# Design review of a nanobody against a Weissella FRG domain-containing protein

The starting design was a 116-residue nanobody (VHH), modelled against a helix and the adjoining loop and strands of an FRG domain-containing protein from Weissella.

Target sequence, possibly one domain of the protein: MIRKIKSLQDLYDINDEIMAAVDRANGLEVYYRGQRNSEWDIRPAISRIQKNKLIENEEYERALQKHPELFSQSQNHLGHLSVMQHYGIPTRLIDITEDILVALFFALDGQKENDNNRAMYWIIVPSSRVKTNNSDAIEIVTAMAALDDSDRKNLLTLAKQTLISTRRFNRQHVFKTKKHKSVHRLLHEVRKYVRNFEPEIVPSDLLTTYAVKANNIHQRLIAQSG

Starting design: QVQLVESGGGLVQPRGSLRLSCAASGFTSGILAMSWYRQAPGKEREMVSTILSIIGYTNYSDSVKGRFTISRDNAKNTVYLHMNSLKPEDTAVYYCNALYRRKEPWGQGTQVTVSS

Predicted starting complex, target first:
């Protein structure tokens, strides 16, 4: 659905309509995102930037090695990715906000280089997909950023196959397949920061976009496919 | 101009099933939600189920959860309520409602009666 916004009143009228629908359905959260160009997809920087063929784990490792002082206070994969995002290093994170005016500022910020439309997005997230930074699901999906492309692709493929097969959908199927070293590598990455991580990797977590709070003002989506 | 037409009501035995339909016409793009409400004699109208048009998210009142399913055919601009395991307390007039451009048009209702 595309609506033109010519005033703050238009913005608030549209928001009231969306919030009325969301409130009626119950169990949903609303976040906002502003973009300077309406033709841009909502994608993380690691997926958008094609010129250099960025490889996610290489960007992650490079950031940690070249700028260790920036990461002295971050304590897990999400923390490291959040620091990278703050400094403009490409990650799987997408900035979103609970404040419609902050999103409007980002949509309108920047000089007119082209006669392109600005865009405001309402991002509607089920409450079950809004997580804290300490949840098991977030530890798993952020650890994916530390895996090379081969392991990441293997895990996504296995997760999709597991969800298609009702007889074979089992939390143990992903963790306990002795044939799949990519699962062991993911568990190894998770255990770097959660020493006694015992939960099994749930296949649907690898295919789910979660919203997470990085601090009181900033929220982020964690993109799972590129 | 904007119209909602319910159909599919009727008399059904306990534990029976019924499918209600709500056809929407006269809308441009912009229906945000479609809902089923019901009103039993002498009672207030209550929400039964809602589906958000954009994301397909569904919600149900506790009294029907697990028994009723809401679905939408975007091509036909039609919403369905599949009612299973019907009980006498489900007897009511069922209304379709849409949330469209800050308006809440209503259908005229269809009677569902669950009796021996």
């Amino acid at each position: 659905m595309i609506r033109k916004i010519k005033s703050l009143q238009d913005l608030y009228d549209i928001n009231d309509e969306i919030m009325a629908a969301v409130d009626r359905a119950n169990g949903l959260e609303v976040y906002y995102r502003g973009q300077r160009n309406s033709e841009w997809d909502i994608r993380p920087a690691i997926s958008r930037i094609q010129k250099n063929k960025l490889i996610e784990n290489e960007e992650y490792e490079r950031a940690l090695q070249k700028h260790p002082e920036l990461f002295s206070q971050s304590q897990n994969h999400l923390g490291h990715l959040s620091v990278m995002q703050h400094y403009g290093i490409p990650t799987r994170l997408i900035d979103i906000t609970e404040d419609i005016l902050v999103a409007l500022f980002f949509a309108l910020d920047g000089q007119k280089e082209n006669d392109n439309n600005r865009a405001m997005y309402w991002i509607i997230v089920p409450s079950s997909r809004v997580k804290t930074n300490n949840s098991d699901a977030i530890e798993i999906v952020t650890a994916m950023a530390a895996l090379d492309d081969s392991d990441r692709k293997n895990l996504l493929t296995l997760a999709k196959q597991t969800l298609i097969s009702t007889r074979r959908f089992n939390r143990q199927h992903v963790f306990k397949t002795k044939k799949h070293k990519s699962v062991h590598r993911l568990l190894h990455e998770v255990r770097k920061y959660v020493r006694n991580f015992e939960p099994e990797i749930v296949p649907s977590d690898l295919l789910t976009t979660y919203a997470v709070k990085a601090n009181n003002i900033h929220q982020r989506l964690i993109a799972q496919s590129g | 101009q904007v119209q909602l037409v319910e159909s599919g009501g009727g008399l059904v035995q306990p534990r029976g099933s019924l499918r209600l339909s709500c056809a929407a016409s006269g809308f441009t793009s912009g229906i945000l939600a479609m809902s089923w409400y019901r009103q039993a004699p002498g009672k207030e109208r209550e929400m039964v189920s809602t589906i958000l048009s954009i994301i397909g998210y569904t919600n149900y009142s506790d009294s029907v959860k697990g028994r009723f399913t809401i679905s939408r055919d975007n091509a036909k601009n039609t919403v369905y309520l599949h009612m299973n395991s019907l009980k006498p307390e489900d007897t009511a007039v069922y209304y379709c409602n849409a949330l469209y451009r800050r308006k809440e048009p209503w259908g005229q209702g269809t009677q569902v009666t669950v009796s021996s």

Numbering runs sequentially along each chain rather than by an antibody scheme. The binder surrounded target Arg24 with hydrogen bonds from Ser35 and Asn97 and a salt bridge from Glu104. Binder Leu32, Thr50, Leu52 and Leu99 covered the helix face bearing target Ala20, Ala21 and Ala25, while binder Tyr57 and Asn59 hydrogen-bonded to the backbone at the helix's end. All structures and effects on binding described here were computed, and none has been tested by experiment.

1. The first mutant combined Leu32His and Ala33Pro in CDR1 with Glu104Asp in CDR3, and was expected to hurt binding severely. It had no reliable pose, so only the old contacts offered clues. Histidine put a polar ring where leucine had rested against target Met1, Glu17 and Ala21, proline constrained the adjacent backbone, and aspartate shortened the acid that reached target Arg24. Any of these could have been responsible, and the starting sequence remained the working design.

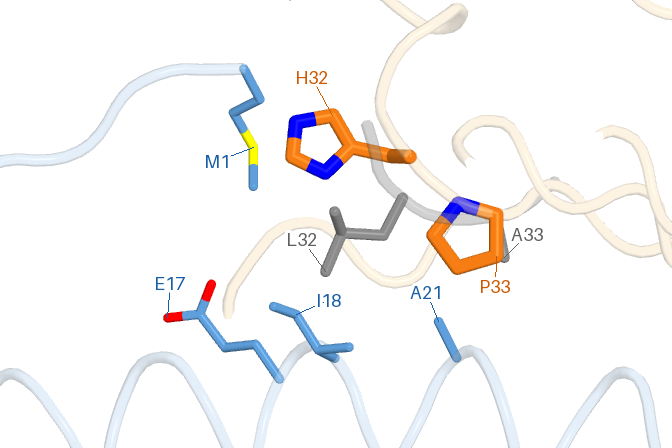
Leu32His and Ala33Pro laid onto the starting pose near target Met1, Glu17, Ile18 and Ala21, with old side chains gray, new ones orange and target residues blue. Throughout, dashed lines are the polar contacts of just the one model drawn; the text follows the consensus of the predictions, so the two can differ.

2. With Arg102Asn and Glu104Lys in CDR3, the modelled interaction got much weaker. Binder Arg102 had formed a salt bridge with target Asp16, and binder Glu104 another with target Arg24. The replacements removed one charge and reversed the other, probably setting up repulsion between the lysine and Arg24. No dependable pose was available to confirm this, and the mutant was dropped.

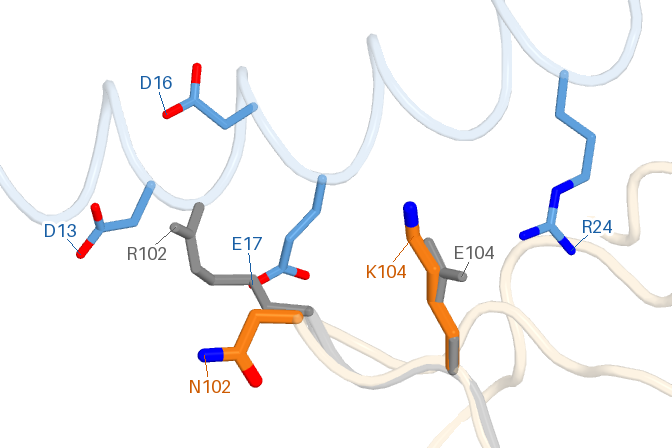
Arg102Asn and Glu104Lys with target Asp13, Asp16, Glu17 and Arg24.

3. Gly30Ser, Leu32Val and Arg102Ser left predicted binding essentially unchanged. In CDR1, serine rested against target Met1, which glycine had only grazed, and valine kept leucine's partners. In CDR3, Ser102 gave up the salt bridge and made no lasting contact, while binder Arg101 gained a backbone hydrogen bond to target Glu17. The bridge to target Asp16 therefore seemed dispensable, although the gains may have masked a cost. The working design stayed as it was.

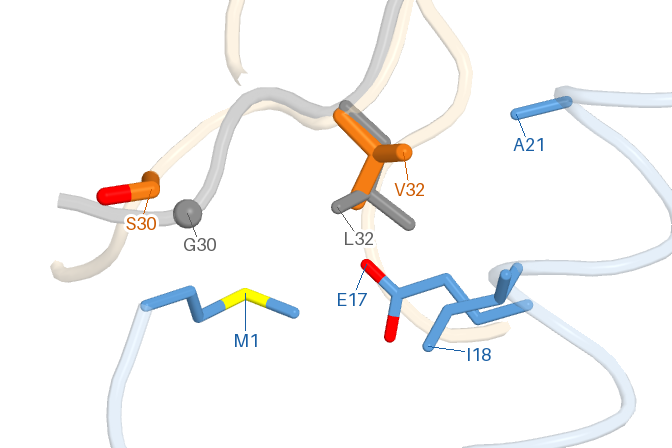
Leu32Val and Gly30Ser with target Met1, Glu17, Ile18 and Ala21.

4. Leu32Val, Ile55Val and Leu99Ile, one in each CDR, were together expected to help. Ile99 kept leucine's contacts with target Ala20 and Ala21 and added Glu17 and Arg24, suggesting that its branching suited the helix surface. Val32 retained only target Glu17, and Val55 still lay against target Ile124. Elsewhere, binder Tyr37 gained a hydrogen bond to target Arg24, and binder Leu52 and Ile54 reached target Val22 and Met1, respectively. The interface appeared to have resettled, with no single replacement shown to be the cause. All three entered the working design.

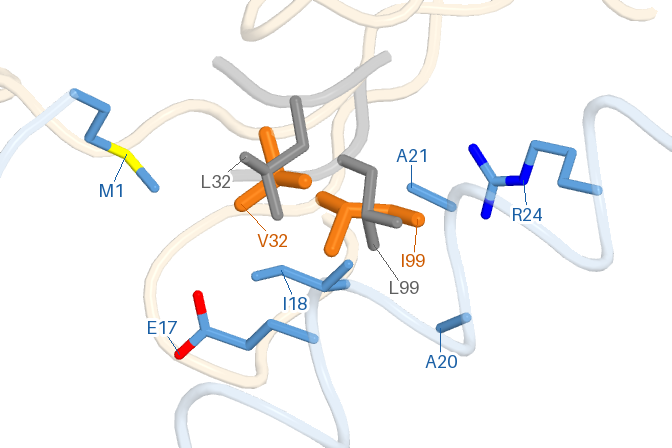
Leu99Ile and Leu32Val with target Met1, Glu17, Ile18, Ala20, Ala21 and Arg24.

5. Thr50Tyr and Asn59Tyr in CDR2, with Glu104Arg, made the modelled interaction far weaker. The mutant could not be placed with confidence and was set aside. Thr50 had lain against target Arg24 and Asn59 had hydrogen-bonded to the backbone of target Ala25, so large rings may have crowded the helix. Arginine at binder position 104 also put a like charge where target Arg24 had had an acidic partner.

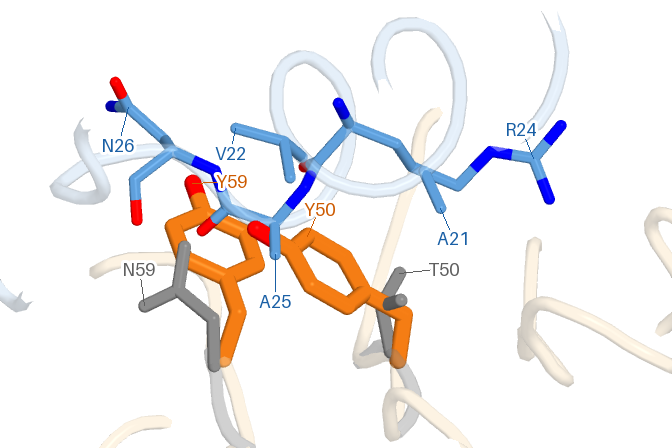
Thr50Tyr and Asn59Tyr laid onto the working design's pose near target Ala21, Val22, Arg24, Ala25 and Asn26.

6. A mutant carrying Ser35Gly, Tyr57Asp and Asn59Asp was expected to hurt binding greatly. Glycine removed the hydroxyl from a hydrogen-bonding partner of target Arg24, and Asp57 removed the ring that had covered target Ala25 and Leu28. The new carboxylates would have faced nonpolar side chains and backbone carbonyls, which offer little compensation for shedding water. This remained an inference, since no trustworthy pose emerged, and nothing was carried forward.

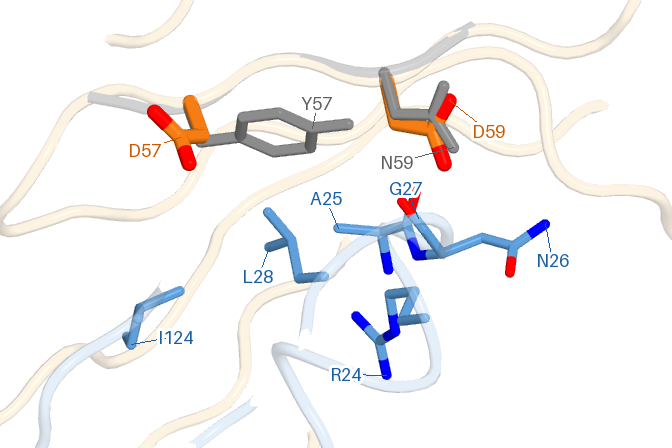
Tyr57Asp and Asn59Asp laid onto the working design's pose near target Arg24 through Leu28 and Ile124.

7. After Val32Asp, Tyr57Ser and Arg101Ile, the modelled interaction got much weaker. The pose was uncertain, but Asp32 would have brought an acid up to target Glu17, and serine was too small to cover target Ala25 and Leu28 as tyrosine had. Removing binder Arg101 should have eased its repulsion with target Arg3, yet any such benefit was evidently outweighed. The working design was retained.

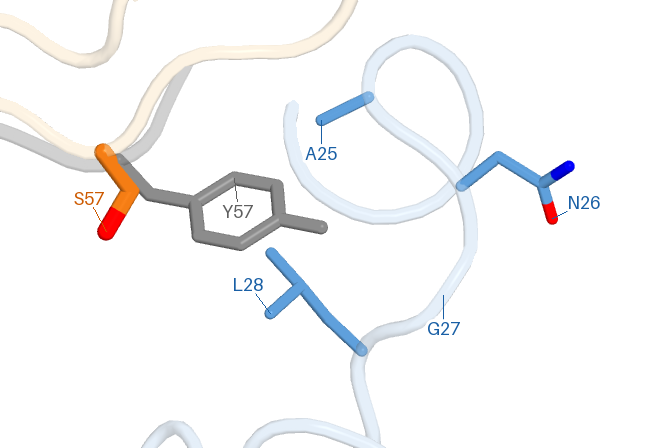
Tyr57Ser laid onto the working design's pose near target Ala25, Asn26, Gly27 and Leu28.

8. Ser29Phe, Val32Leu and Ile99Leu were expected to hurt. CDR1 actually gained contacts, with Phe29 meeting target Arg3 and Leu32 adding target Met1 and Ile18. However, Leu99 lost target Glu17 and Arg24, and binder Leu52 left target Val22. Hydrogen bonds from binder Tyr37 to target Arg24 and from binder Arg102 to target Glu17 also disappeared. Extra contact at the edge apparently did not make up for a poorer fit along the helix, so Ser29, Val32 and Ile99 stayed.

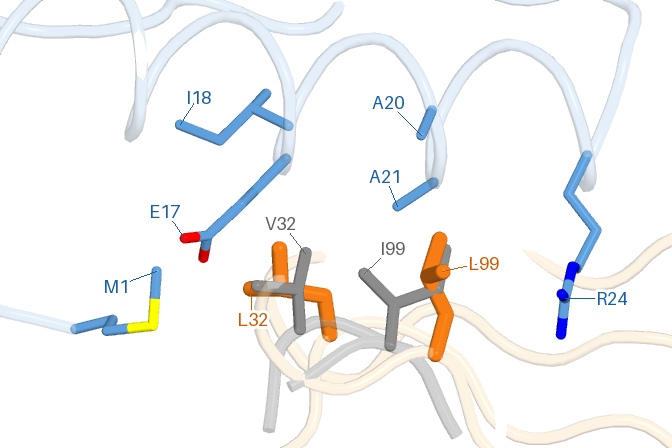
Ile99Leu and Val32Leu with target Met1, Glu17, Ile18, Ala20, Ala21 and Arg24.

9. Thr50Gln, Asn97Gln and Arg101Asn weakened the modelled interaction sharply. Binder Thr50 and Asn97 had both engaged target Arg24, the first by packing and the second by a hydrogen bond. Glutamine preserved asparagine's amide but lengthened both side chains, which may have upset the close fit around that arginine. Without a credible pose, the effect of removing the charge near target Arg3 could not be judged. None of the replacements was kept.

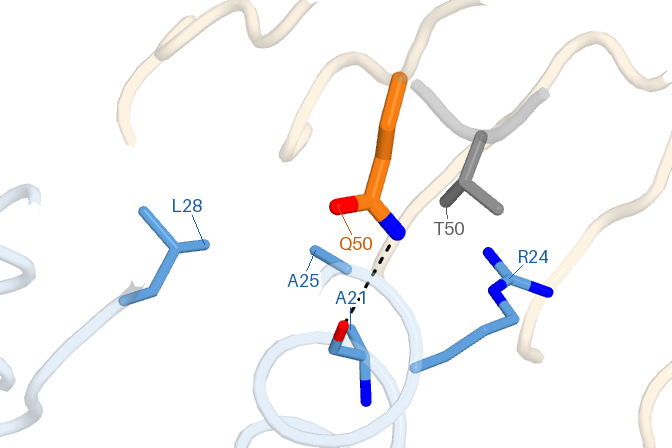
Thr50Gln with target Ala21, Arg24, Ala25 and Leu28.

10. With Gly30Asp, Tyr57Trp and Arg102Lys, the modelled interaction got stronger. Tryptophan preserved the hydrogen bond to the backbone of target Asn26 and the contact with Leu28, and traded Ala25 for Gly27 and Pro126. Its broader ring plausibly suited this glycine and proline surface while still offering a hydrogen-bond donor. Asp30 settled against target Met1, and Lys102 kept the salt bridge that arginine had by then formed with target Asp13, though not its contacts with Glu17. Binder Val32 gained target Met1 and Ala21, whereas binder Ser35 lost its bond to target Arg24 and binder Ile99 left target Glu17. This mutant became the working design.

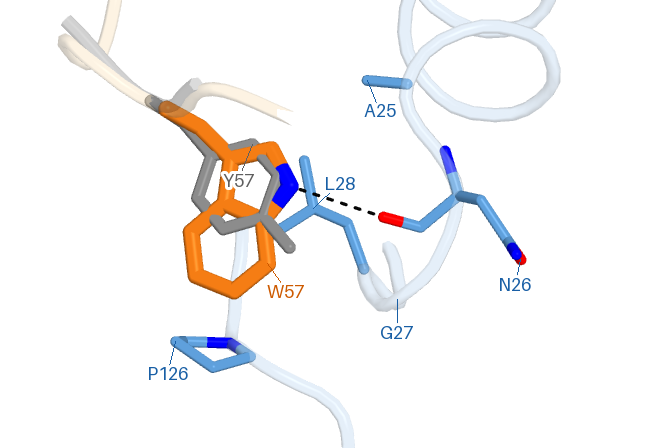
Tyr57Trp with target Ala25, Asn26, Gly27, Leu28 and Pro126.

11. The combination of Val32Leu, Trp57Tyr and Lys102Leu was expected to hurt. Tyrosine returned to target Ala25 and uncovered Gly27 and Pro126. Leu102 lay against target Asp13, Asp16 and Glu17, an acidic patch with which it could form no salt bridge, and Leu32 exchanged target Ala21 for Ile18. Binder Ser35 recovered its bond to target Arg24, but the smaller ring and the lost charge may have mattered more. The mutant was not adopted.

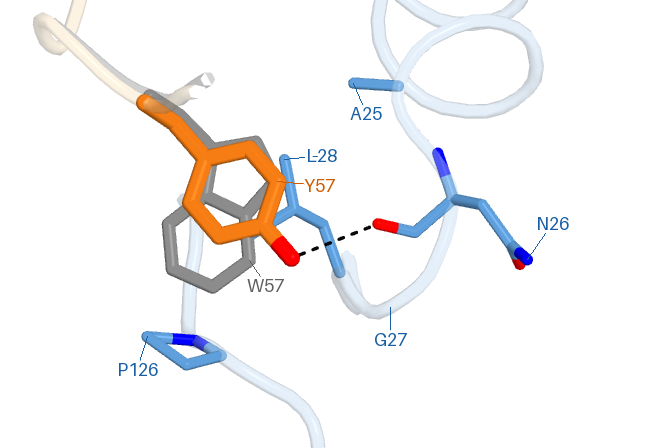
Trp57Tyr with target Ala25, Asn26, Gly27, Leu28 and Pro126.

12. Thr50Ile and Gly56Pro, both in CDR2, were expected to help. Isoleucine touched target Arg24 and Ala25 just as threonine had, but a wholly nonpolar side chain may have better matched the arginine's aliphatic stem and the alanine's methyl. Pro56, like glycine, made no persistent contact, though it might have stiffened the loop. Binder Met47, in the framework, gained target Arg24, and binder Ile54 gained target Ile18. Meanwhile binder Val32 and Ala33 eased away from target Ala21, and binder Tyr37 lost its hydrogen bond. Both replacements joined the working design, their separate contributions unresolved.

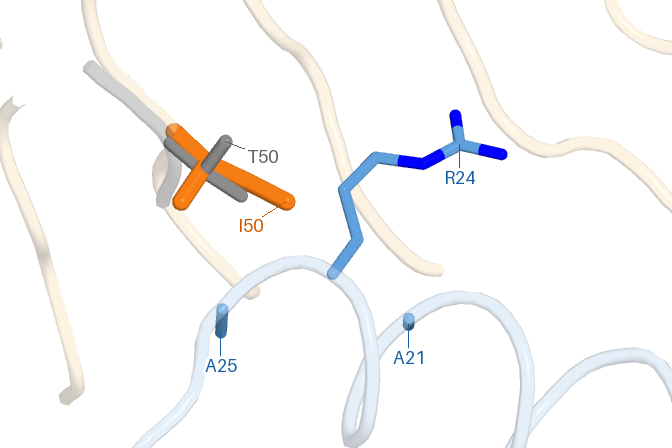
Thr50Ile with target Ala21, Arg24 and Ala25.

13. Ile50Thr, Trp57Tyr and Ile99Leu made the modelled interaction weaker. Thr50 lost target Ala25, Tyr57 exchanged target Gly27 and Pro126 for Ala25, and binder Met47 left target Arg24. Leu99 kept the same partners as isoleucine, so the contacts revealed no cost there. Binder Val32 and Ala33 regained target Ala21, apparently too little to offset the changes around CDR2. The working design stood.

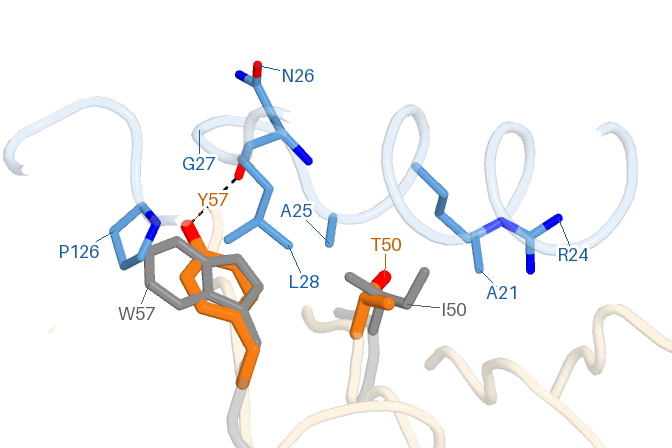
Trp57Tyr and Ile50Thr with target Ala21, Arg24 through Leu28, and Pro126.

14. Ala33Gln and Ile50Ser were expected to hurt binding badly. No convincing pose was found, and neither replacement was kept. Ala33 had only brushed target Ala21, but there may have been no room for glutamine so near the helix. Serine also offered less nonpolar surface to target Arg24 and Ala25 than either isoleucine or threonine.

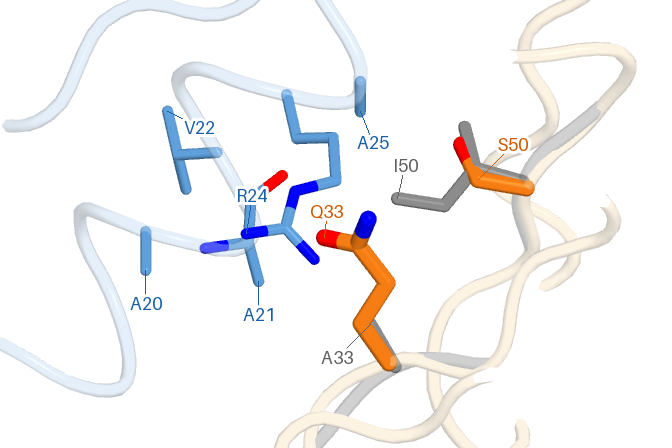
Ile50Ser and Ala33Gln laid onto the working design's pose near target Ala20, Ala21, Val22, Arg24 and Ala25.

The best design overall was mutant 12, which had a confidently modelled interface and was predicted to bind far better than the start. It carried Gly30Asp, Leu32Val, Thr50Ile, Ile55Val, Gly56Pro, Tyr57Trp, Leu99Ile and Arg102Lys.

Final design: QVQLVESGGGLVQPRGSLRLSCAASGFTSDIVAMSWYRQAPGKEREMVSIILSIVPWTNYSDSVKGRFTISRDNAKNTVYLHMNSLKPEDTAVYYCNAIYRKKEPWGQGTQVTVSS

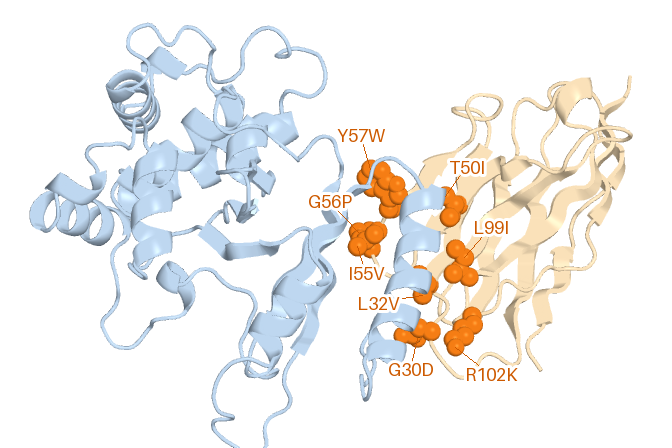
The whole final complex, with the target pale blue, the binder pale orange and side chains that differ from the start as orange spheres.

The predictions favored a binder that enclosed target Arg24, with Glu104 supplying the opposite charge, Asn97 a hydrogen bond, and Met47, Ile50 and Ile99 the packing. Along the target's alanine-rich helix they favored compact, beta-branched nonpolar side chains, namely binder Val32, Ile50 and Ile99, supported by Leu52. Binder Ile54 and Val55 covered target Ile124. At the helix's end and the following loop, the preferred combination was a broad aromatic donor, Trp57, with Asn59 bonding to the target backbone. A positive residue at binder position 102 suited the target's acidic patch but appeared less essential.

Because replacements always came in groups, these preferences were inferred rather than isolated. The predictions disfavored mutants that shortened or reversed the acid at binder position 104, put small polar residues at 57, introduced acids at 32 or 59, or enlarged the residues at 33 or 97. At position 50 they favored isoleucine, tolerated threonine, and went against every mutant carrying serine, glutamine or tyrosine.